Side-chain replacements in a minibinder against an Arthrobacter inhibitor of cysteine peptidase

The target was an inhibitor of cysteine peptidase from Arthrobacter, possibly a single domain of the full protein. The site lay mainly along one of its β-strands and the loop that follows.

Target sequence: MPVHVITVKSGELFIIELPANPSTGYQWSVVDVPHALELVEEHFTPAITGTTAAGVPAAVGSGGIHTFNFMANGTGEVEIQFDLKRVWESEAIERRKFTVLVS

Starting minibinder, 73 residues: GRTETIRVEHQGRVYEVPANVRDDPRRGRRRFDFNFGGRDFYFSRNLRARREQRHVTFRLADGSTLRAYYSLN

This is the structural model for those sequences.
């Protein structure tokens, strides 16, 4: 598996983007935010936002990108874990980990 | 949840858009869900925001931006 590593300076913002399809009921969430980081906001942008020149939709779907916006407040190496699950379920069907090196 | 009107700016125009609002007090967050151009968007903010940022910016697939404005409470 490729290792996802983010390098950032303390006091800087950074983002993590995860593909998502919330129409299925599955949503990404951060498991625990390390003390060195602050989750500032998160948002979902649908992938299909326009129509073709002929006025026909280019594709039909509700998928898109879930963006997490973090502020790096401390220094050091931390890990962030994200779980993909439905709100009413206890088990995640997918997990993603990122290593963040804050200088 | 409840419905609140938010302002959405896209390509130099401002729209008043209904948003569904749900609070998650255990996580200290508020979530807004809205539809624009036939597509569903959402964003969440901290209830106790440290930063005085009053909008969320979405980068759309066509390269344009959409800004959703919300008020602090």
């Amino acid at each position: 598996m490729p290792v996802h590593v983010i390098t950032v300076k303390s006091g800087e913002l950074f983002i993590i983007e995860l593909p998502a399809n919330p129409s299925t009921g599955y949503q990404w969430s951060v498991v625990d935010v390390p003390h060195a980081l602050e989750l500032v906001e998160e948002h979902f942008t649908p992938a299909i936002t326009g129509t073709t020149a002929a006025g026909v939709p280019a594709a039909v779907g509700s998928g898109g990108i879930h963006t997490f916006n973090f502020m790096a407040n401390g220094t050091g190496e931390v890990e962030i874990q994200f779980d993909l699950k439905r709100v009413w379920e206890s088990e995640a069907i997918e997990r993603r980990k990122f290593t963040v090196l804050v200088s | 949840g409840r419905t609140e009107t938010i302002r959405v700016e896209h390509q130099g125009r401002v729209y008043e858009v209904p948003a569904n609002v749900r609070d998650d007090p255990r996580r200290g967050r508020r979530r807004f869900d809205f539809n624009f151009g036939g597509r569903d968007f959402y964003f969440s903010r901290n209830l106790r925001a440290r930063r005085e940022q009053r909008h969320v910016t979405f980068r759309l697939a066509d390269g344009s931006t959409l800004r959703a404005y919300y008020s602090l409470n």

All structures were computer models, and every effect on binding was predicted from them rather than measured.

In the starting design, the binder's fourth strand paired with the target, its Tyr42 and Ser44 making backbone hydrogen bonds to target Phe44 and Glu42, respectively. Side chains from the binder's third and fifth strands flanked this pairing. Each variant was made from, and compared with, the current lead, which at first was the starting design. All replacements were in the binder.

1. With alanine in place of Phe41, predicted binding went sharply downward. The phenyl ring, on the fourth strand, had rested against target Thr45 and Pro46, and the variant could not be placed on the target with confidence. Losing that nonpolar surface was a plausible cause, though there was no reliable structure in which to check it.

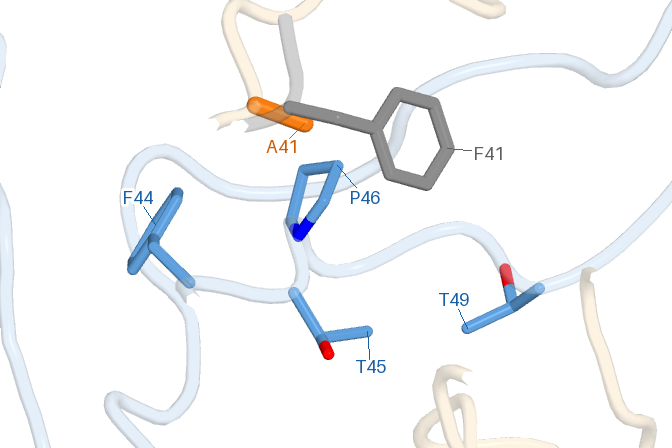
Alanine in place of binder Phe41 near target Thr45 and Pro46, with the old side chain gray, the new one orange and the target's residues blue. These views use one predicted model apiece and draw its polar contacts as dashes; the text goes by what most predictions agree on, which may be fewer bonds.

2. Glutamate in place of Tyr42 brought a large decline in computed affinity from the current lead. Besides pairing through its backbone, the tyrosine had lain against target Pro22, Phe44 and His66 and hydrogen-bonded to the histidine. No dependable binding arrangement emerged with glutamate, probably because a carboxylate was a poor substitute for a ring among those cyclic side chains.

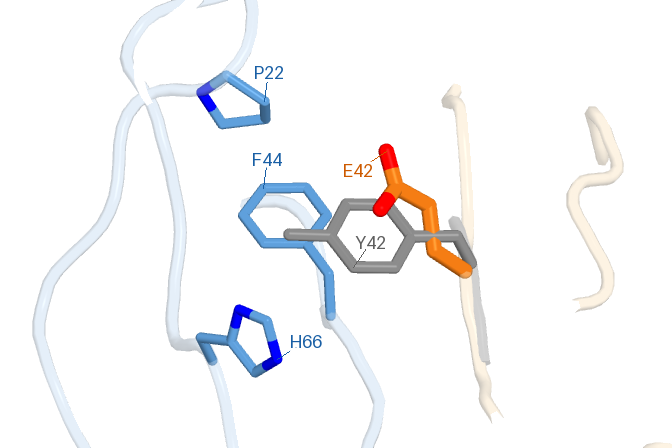
Glutamate in place of binder Tyr42, with target Pro22, Phe44 and His66.

3. For the variant with lysine in place of Asp40, modelled affinity decreased. Both side chains at this fourth-strand position only grazed target Phe44 and Pro46, while binder Arg45 gained a contact with target Glu41. These contacts did not explain the cost of reversing the charge.

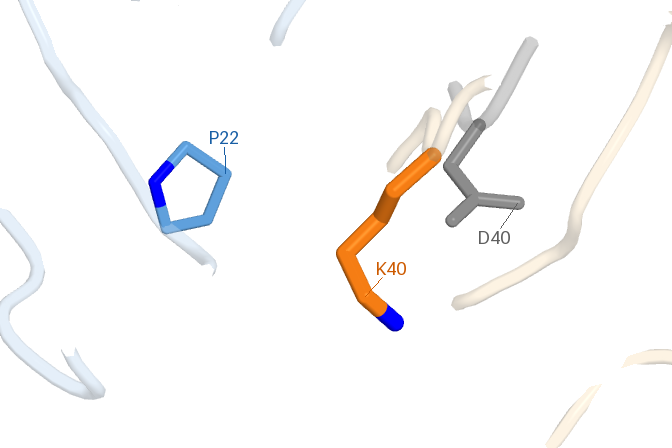
Lysine in place of binder Asp40, with target Pro22.

4. Arginine in place of Tyr42 sent predicted binding steeply down. The tyrosine's fit against target Pro22, Phe44 and His66 gave way to a complex too uncertain to interpret. With both charges now disfavored here, the likelier problem was the loss of the aromatic ring.

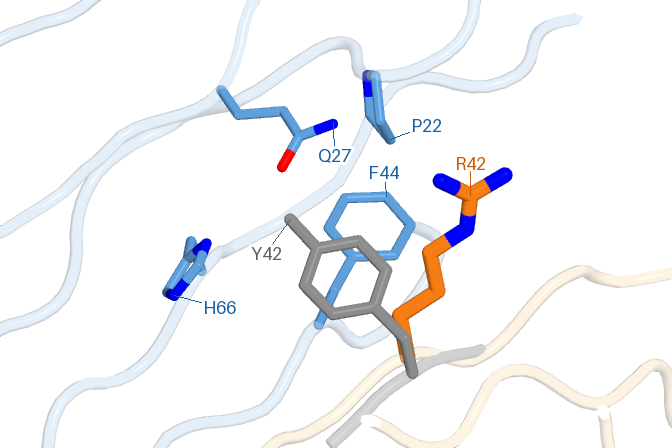
Arginine in place of binder Tyr42, overlaid on the earlier design's pose, with target Pro22, Gln27, Phe44 and His66.

5. Combining alanine in place of Phe41 with arginine in place of Tyr42 left computed affinity far below that of the current lead. The rings that had met target Thr45 and Pro46 and the patch around target Phe44 were both gone. As with either replacement alone, the binder found no convincing position.

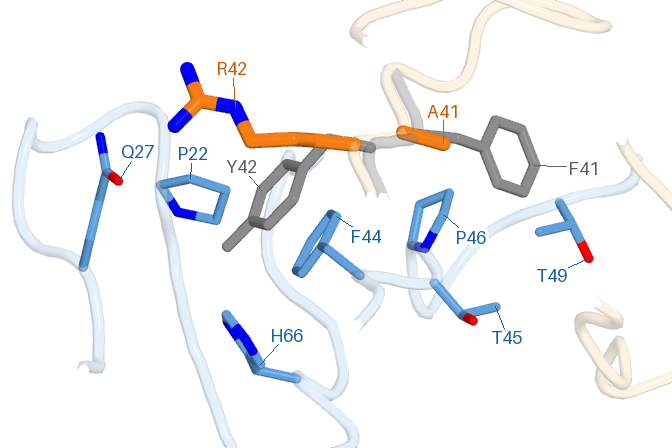
Alanine in place of binder Phe41 and arginine in place of Tyr42, overlaid on the earlier design's pose, with target Pro22, Phe44, Thr45, Pro46 and His66.

6. With glutamate in place of Arg29 and lysine in place of Arg31, both on the third strand, expected affinity decreased greatly. Arg29 had touched target Leu39 and formed a salt bridge with target Glu42, whereas the glutamate put a like charge beside that acid. The lysine did not keep Arg31's hydrogen bond to target Gln27, and the binder shifted. Repulsion probably contributed, but the two replacements were not separated.

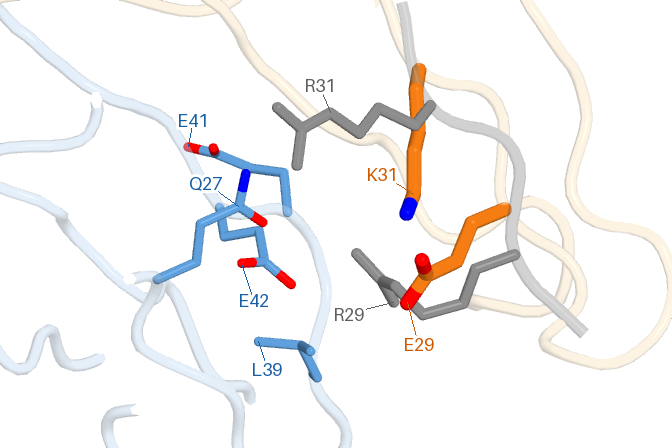
Glutamate in place of binder Arg29 and lysine in place of Arg31, with target Gln27, Leu39 and Glu42.

7. Isoleucine in place of Arg27 moved predicted binding downward. This loop arginine had only brushed target Ser29, and the isoleucine made no consistent contact. So small a change at the interface left the decline unexplained.

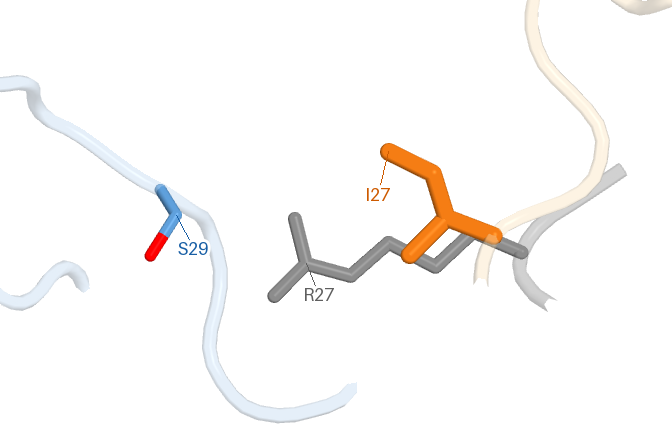
Isoleucine in place of binder Arg27, with target Ser29.

8. Aspartate in place of Arg39, together with tryptophan in place of Phe41, gave a decline in modelled affinity from the current lead. Arg39, on the fourth strand, had lain along target Pro46 and Ile48 and hydrogen-bonded to the Ile48 backbone. The aspartate kept the Pro46 contact but touched and bonded to target Ala59 instead. The tryptophan covered target Thr45, Pro46 and Ile48, while binder His10 reached target Pro57, and binder Tyr15 and Phe36 reached target Val56. The added contacts did not make a better design, and neither replacement could be blamed alone.

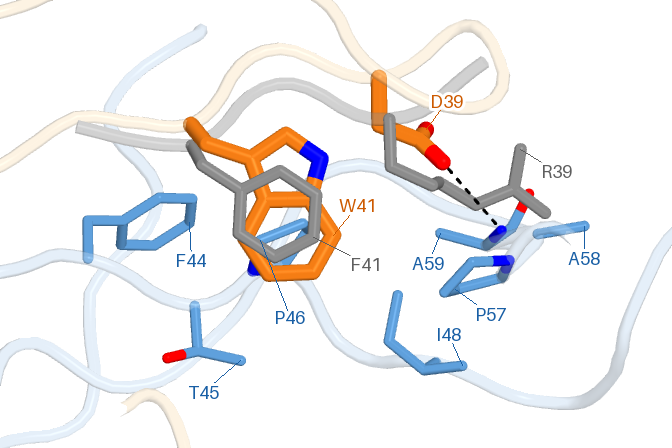
Aspartate in place of binder Arg39 and tryptophan in place of Phe41, with target Thr45, Pro46, Ile48 and Ala59.

9. For the variant with threonine in place of Arg29 and glutamine in place of Tyr42, predicted affinity fell sharply. The salt bridge to target Glu42 disappeared, and the glutamine merely skimmed target His43, without the tyrosine's packing or backbone pairing. The binder moved, and its Arg31 and Phe41 parted from target Gln27 and Thr45, respectively. Either replacement, or both, could have loosened the interface.

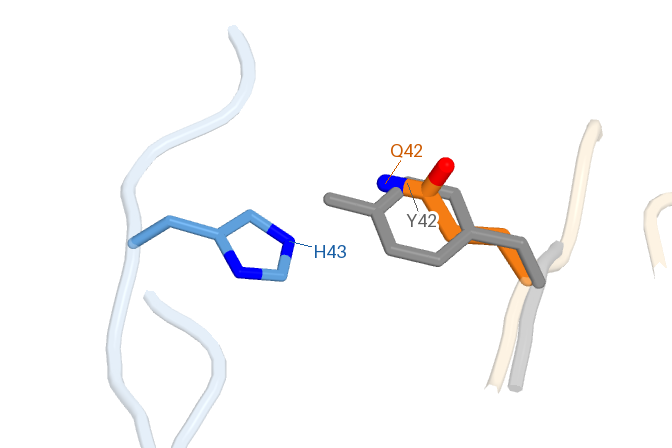
Glutamine in place of binder Tyr42, with the old binder overlaid on the new pose and target His43 drawn.

10. With tryptophan in place of Tyr42, predicted binding went upward, and this variant became the current lead. The tryptophan kept the backbone bond to target Phe44 and spread over target Glu42, His43, Phe44 and His66, giving up the Pro22 contact and the hydrogen bond to His66. Binder Asn46 gained packing and a backbone hydrogen bond with target Val40, although binder Arg31 lost its bond to target Gln27. The broader ring seemed to suit this patch and may have helped the strands pair over a longer stretch.

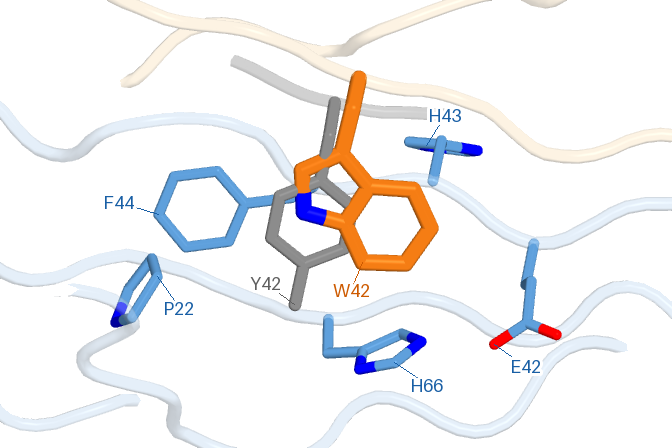
Tryptophan in place of binder Tyr42, with target Pro22, Glu42, His43, Phe44 and His66.

11. Alanine in place of Phe43 and methionine in place of Ala49 lowered computed affinity relative to the current lead. Phe43, on the fourth strand, had leaned on target His43, which alanine scarcely reached. In the loop, methionine lost Ala49's faint contact with target Glu38. The salt bridge from binder Arg29 to target Glu42 and the backbone bond from binder Asn46 to target Val40 also went. The ring may have helped seat the strand, but its removal was not tested alone.

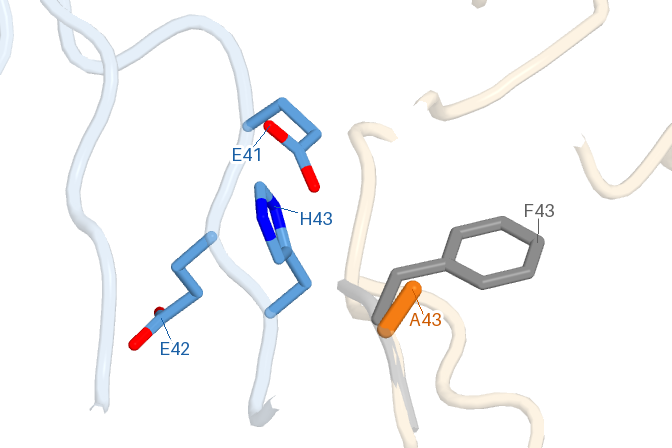
Alanine in place of binder Phe43, with target Glu41, Glu42 and His43.

12. With histidine in place of Asp40 and threonine in place of Phe41, modelled affinity was roughly maintained, and the current lead stayed. Both new residues lay at the fringe of target Phe44 and Pro46. The ring's packing on target Thr45 and Pro46 was lost, as was binder Phe58's contact with Thr45. A ring at binder position 41 was therefore dispensable in this setting. Threonine's preference for strands, the histidine or the neighboring Trp42 might have compensated, but the contacts did not show how.

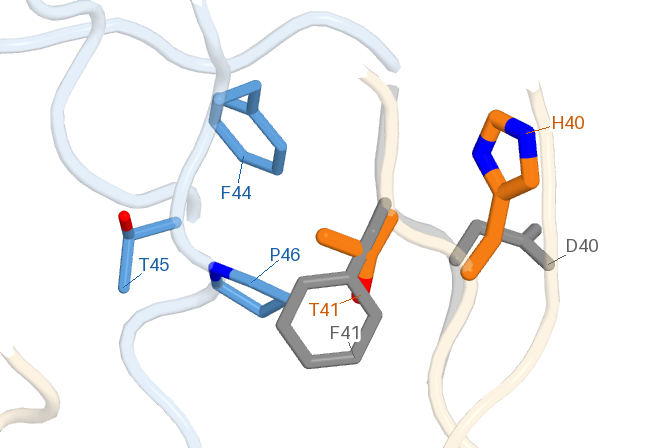
Histidine in place of binder Asp40 and threonine in place of Phe41, with target Phe44, Thr45 and Pro46.

13. Asparagine in place of Phe41, with leucine in place of Ala49, drove predicted binding far down. The old residues had covered target Thr45 and Pro46 and lightly touched target Glu38, and the variant gave no trustworthy complex. Asparagine, like alanine, favors strands less than threonine or the aromatic residues do, which could account for the pattern at binder position 41. A contribution from the leucine could not be excluded.

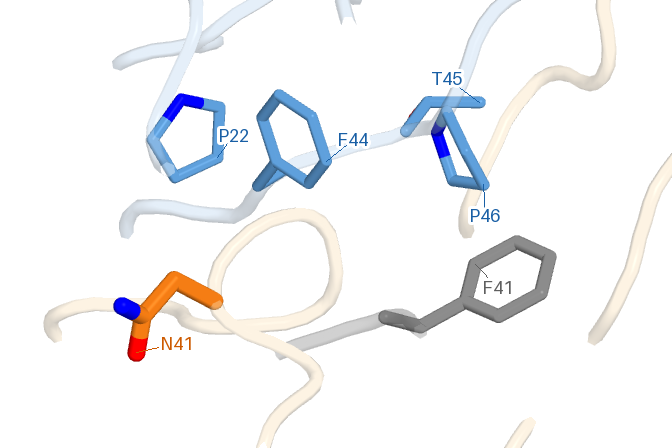
Asparagine in place of binder Phe41, overlaid on the earlier design's pose, with target Pro22, Phe44, Thr45 and Pro46.

14. Tyrosine in place of both Phe41 and Phe43 produced no clear departure in computed affinity from the current lead, and was not carried forward. Binder Tyr41 still sat against target Thr45 and Pro46, and binder Tyr43 against target His43. The rings apparently did the same work with or without hydroxyl groups.

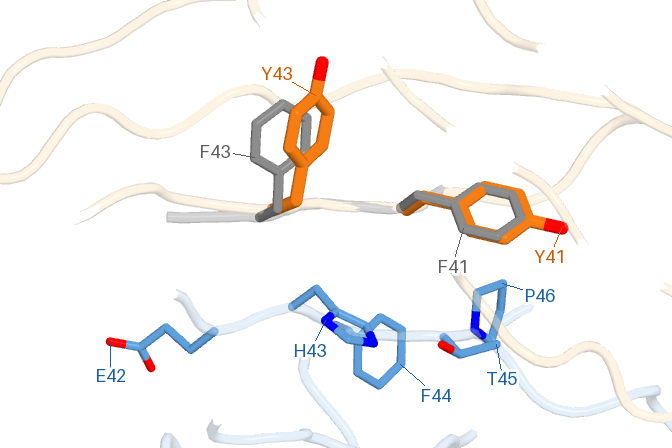
Tyrosine in place of binder Phe41 and Phe43, with target His43, Thr45 and Pro46.

15. For the variant with glutamine in place of Phe58, expected affinity decreased. From the fifth strand, the phenyl ring had spanned target His43, Phe44 and Thr45. Glutamine kept the His43 contact and hydrogen-bonded to Thr45, but that polar bond apparently did not repay the loss of broad nonpolar packing.

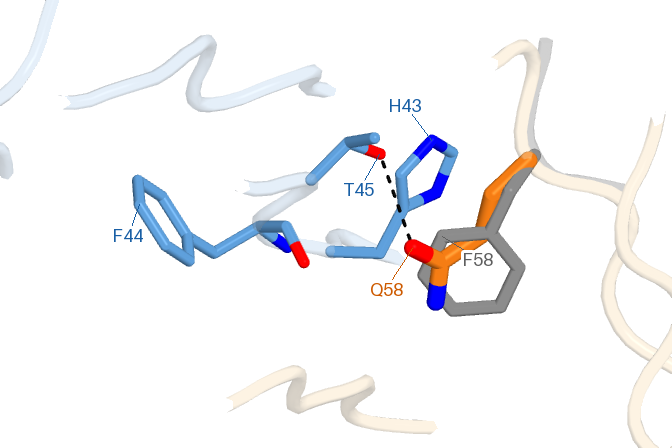
Glutamine in place of binder Phe58, with target His43, Phe44 and Thr45.

16. Isoleucine in place of Ser44 and valine in place of Arg45 moved predicted binding upward, and both joined Trp42 in the current lead. The isoleucine kept the backbone bond to target Glu42 and also packed against that residue, while the valine, like the arginine, hardly met target Val40 and Glu41. Both new residues are β-branched and may have steadied the fourth strand for pairing, although the credit could not be divided between them.

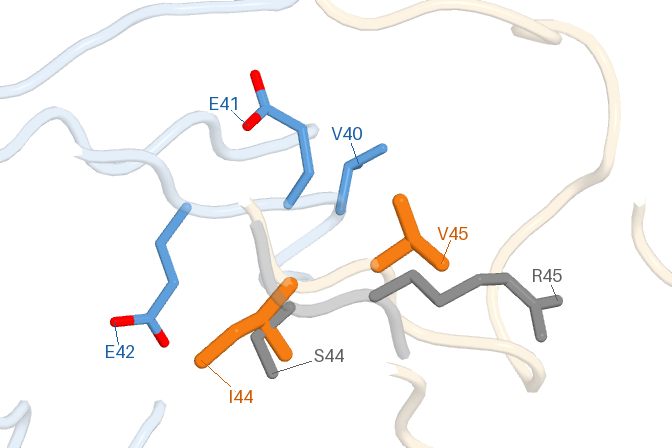
Isoleucine in place of binder Ser44 and valine in place of Arg45, with target Val40, Glu41 and Glu42.

17. With threonine in place of Gly37, modelled affinity was essentially maintained, and the replacement was not kept. Neither residue at this loop position made lasting contact with the target. Elsewhere, binder Arg51 came to rest on target Val40 without evident benefit.

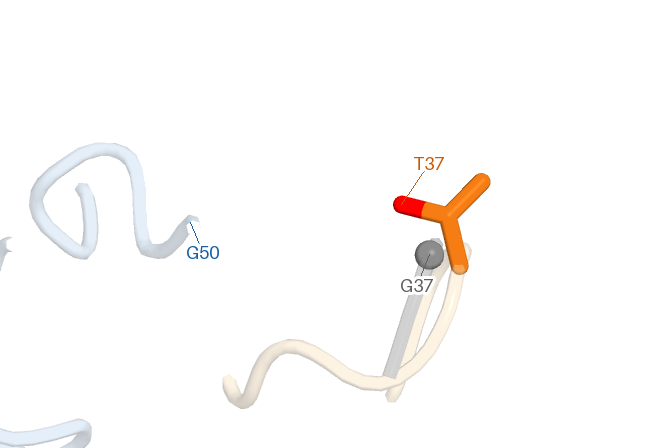
Threonine in place of binder Gly37, with target Gly50.

The best design overall was variant 16, with tryptophan in place of Tyr42, isoleucine in place of Ser44 and valine in place of Arg45. Its predicted binding was far better than that of the starting design, and its interface was modelled with confidence.

Final sequence: GRTETIRVEHQGRVYEVPANVRDDPRRGRRRFDFNFGGRDFWFIVNLRARREQRHVTFRLADGSTLRAYYSLN

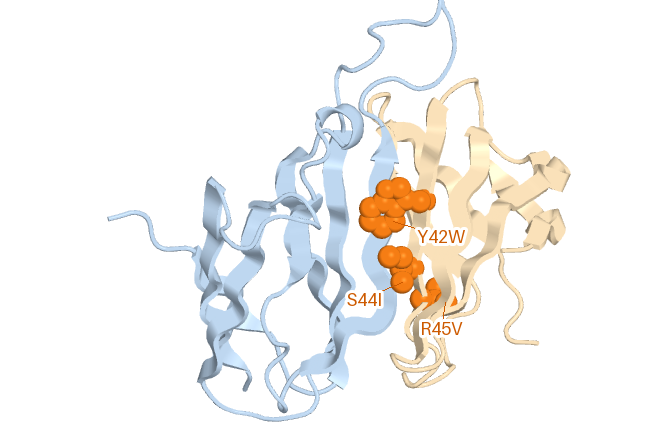
The whole final complex, with the target pale blue, the binder pale orange and the side chains that differ from the start as orange spheres.

Taken together, the predictions favored a binder strand paired with target Val40, Glu42 and Phe44, here through the backbones of binder positions 46, 44 and 42. They favored an aromatic side chain at binder position 42, tryptophan above tyrosine, and the β-branched pair of isoleucine and valine at 44 and 45. Rings at binder positions 43 and 58 suited the surface around target His43. Binder position 41 accepted phenylalanine or, alongside a second replacement, tyrosine or threonine. The best design also retained Arg29 against target Glu42 and Arg39 against target Pro46 and Ile48, and its Arg59 formed a salt bridge with target Glu17, though none of these arginines was tested alone.

The predictions disfavored charged side chains at binder position 42, alanine at 41, glutamine at 58 and, for unclear reasons, lysine at 40 and isoleucine at 27. Combinations that removed binder Arg29 or Arg39, or that put asparagine at 41, glutamine at 42 or alanine at 43, also fared poorly. Above all, the models favored continuous strand pairing supported by broad aromatic packing around target His43, Phe44 and His66.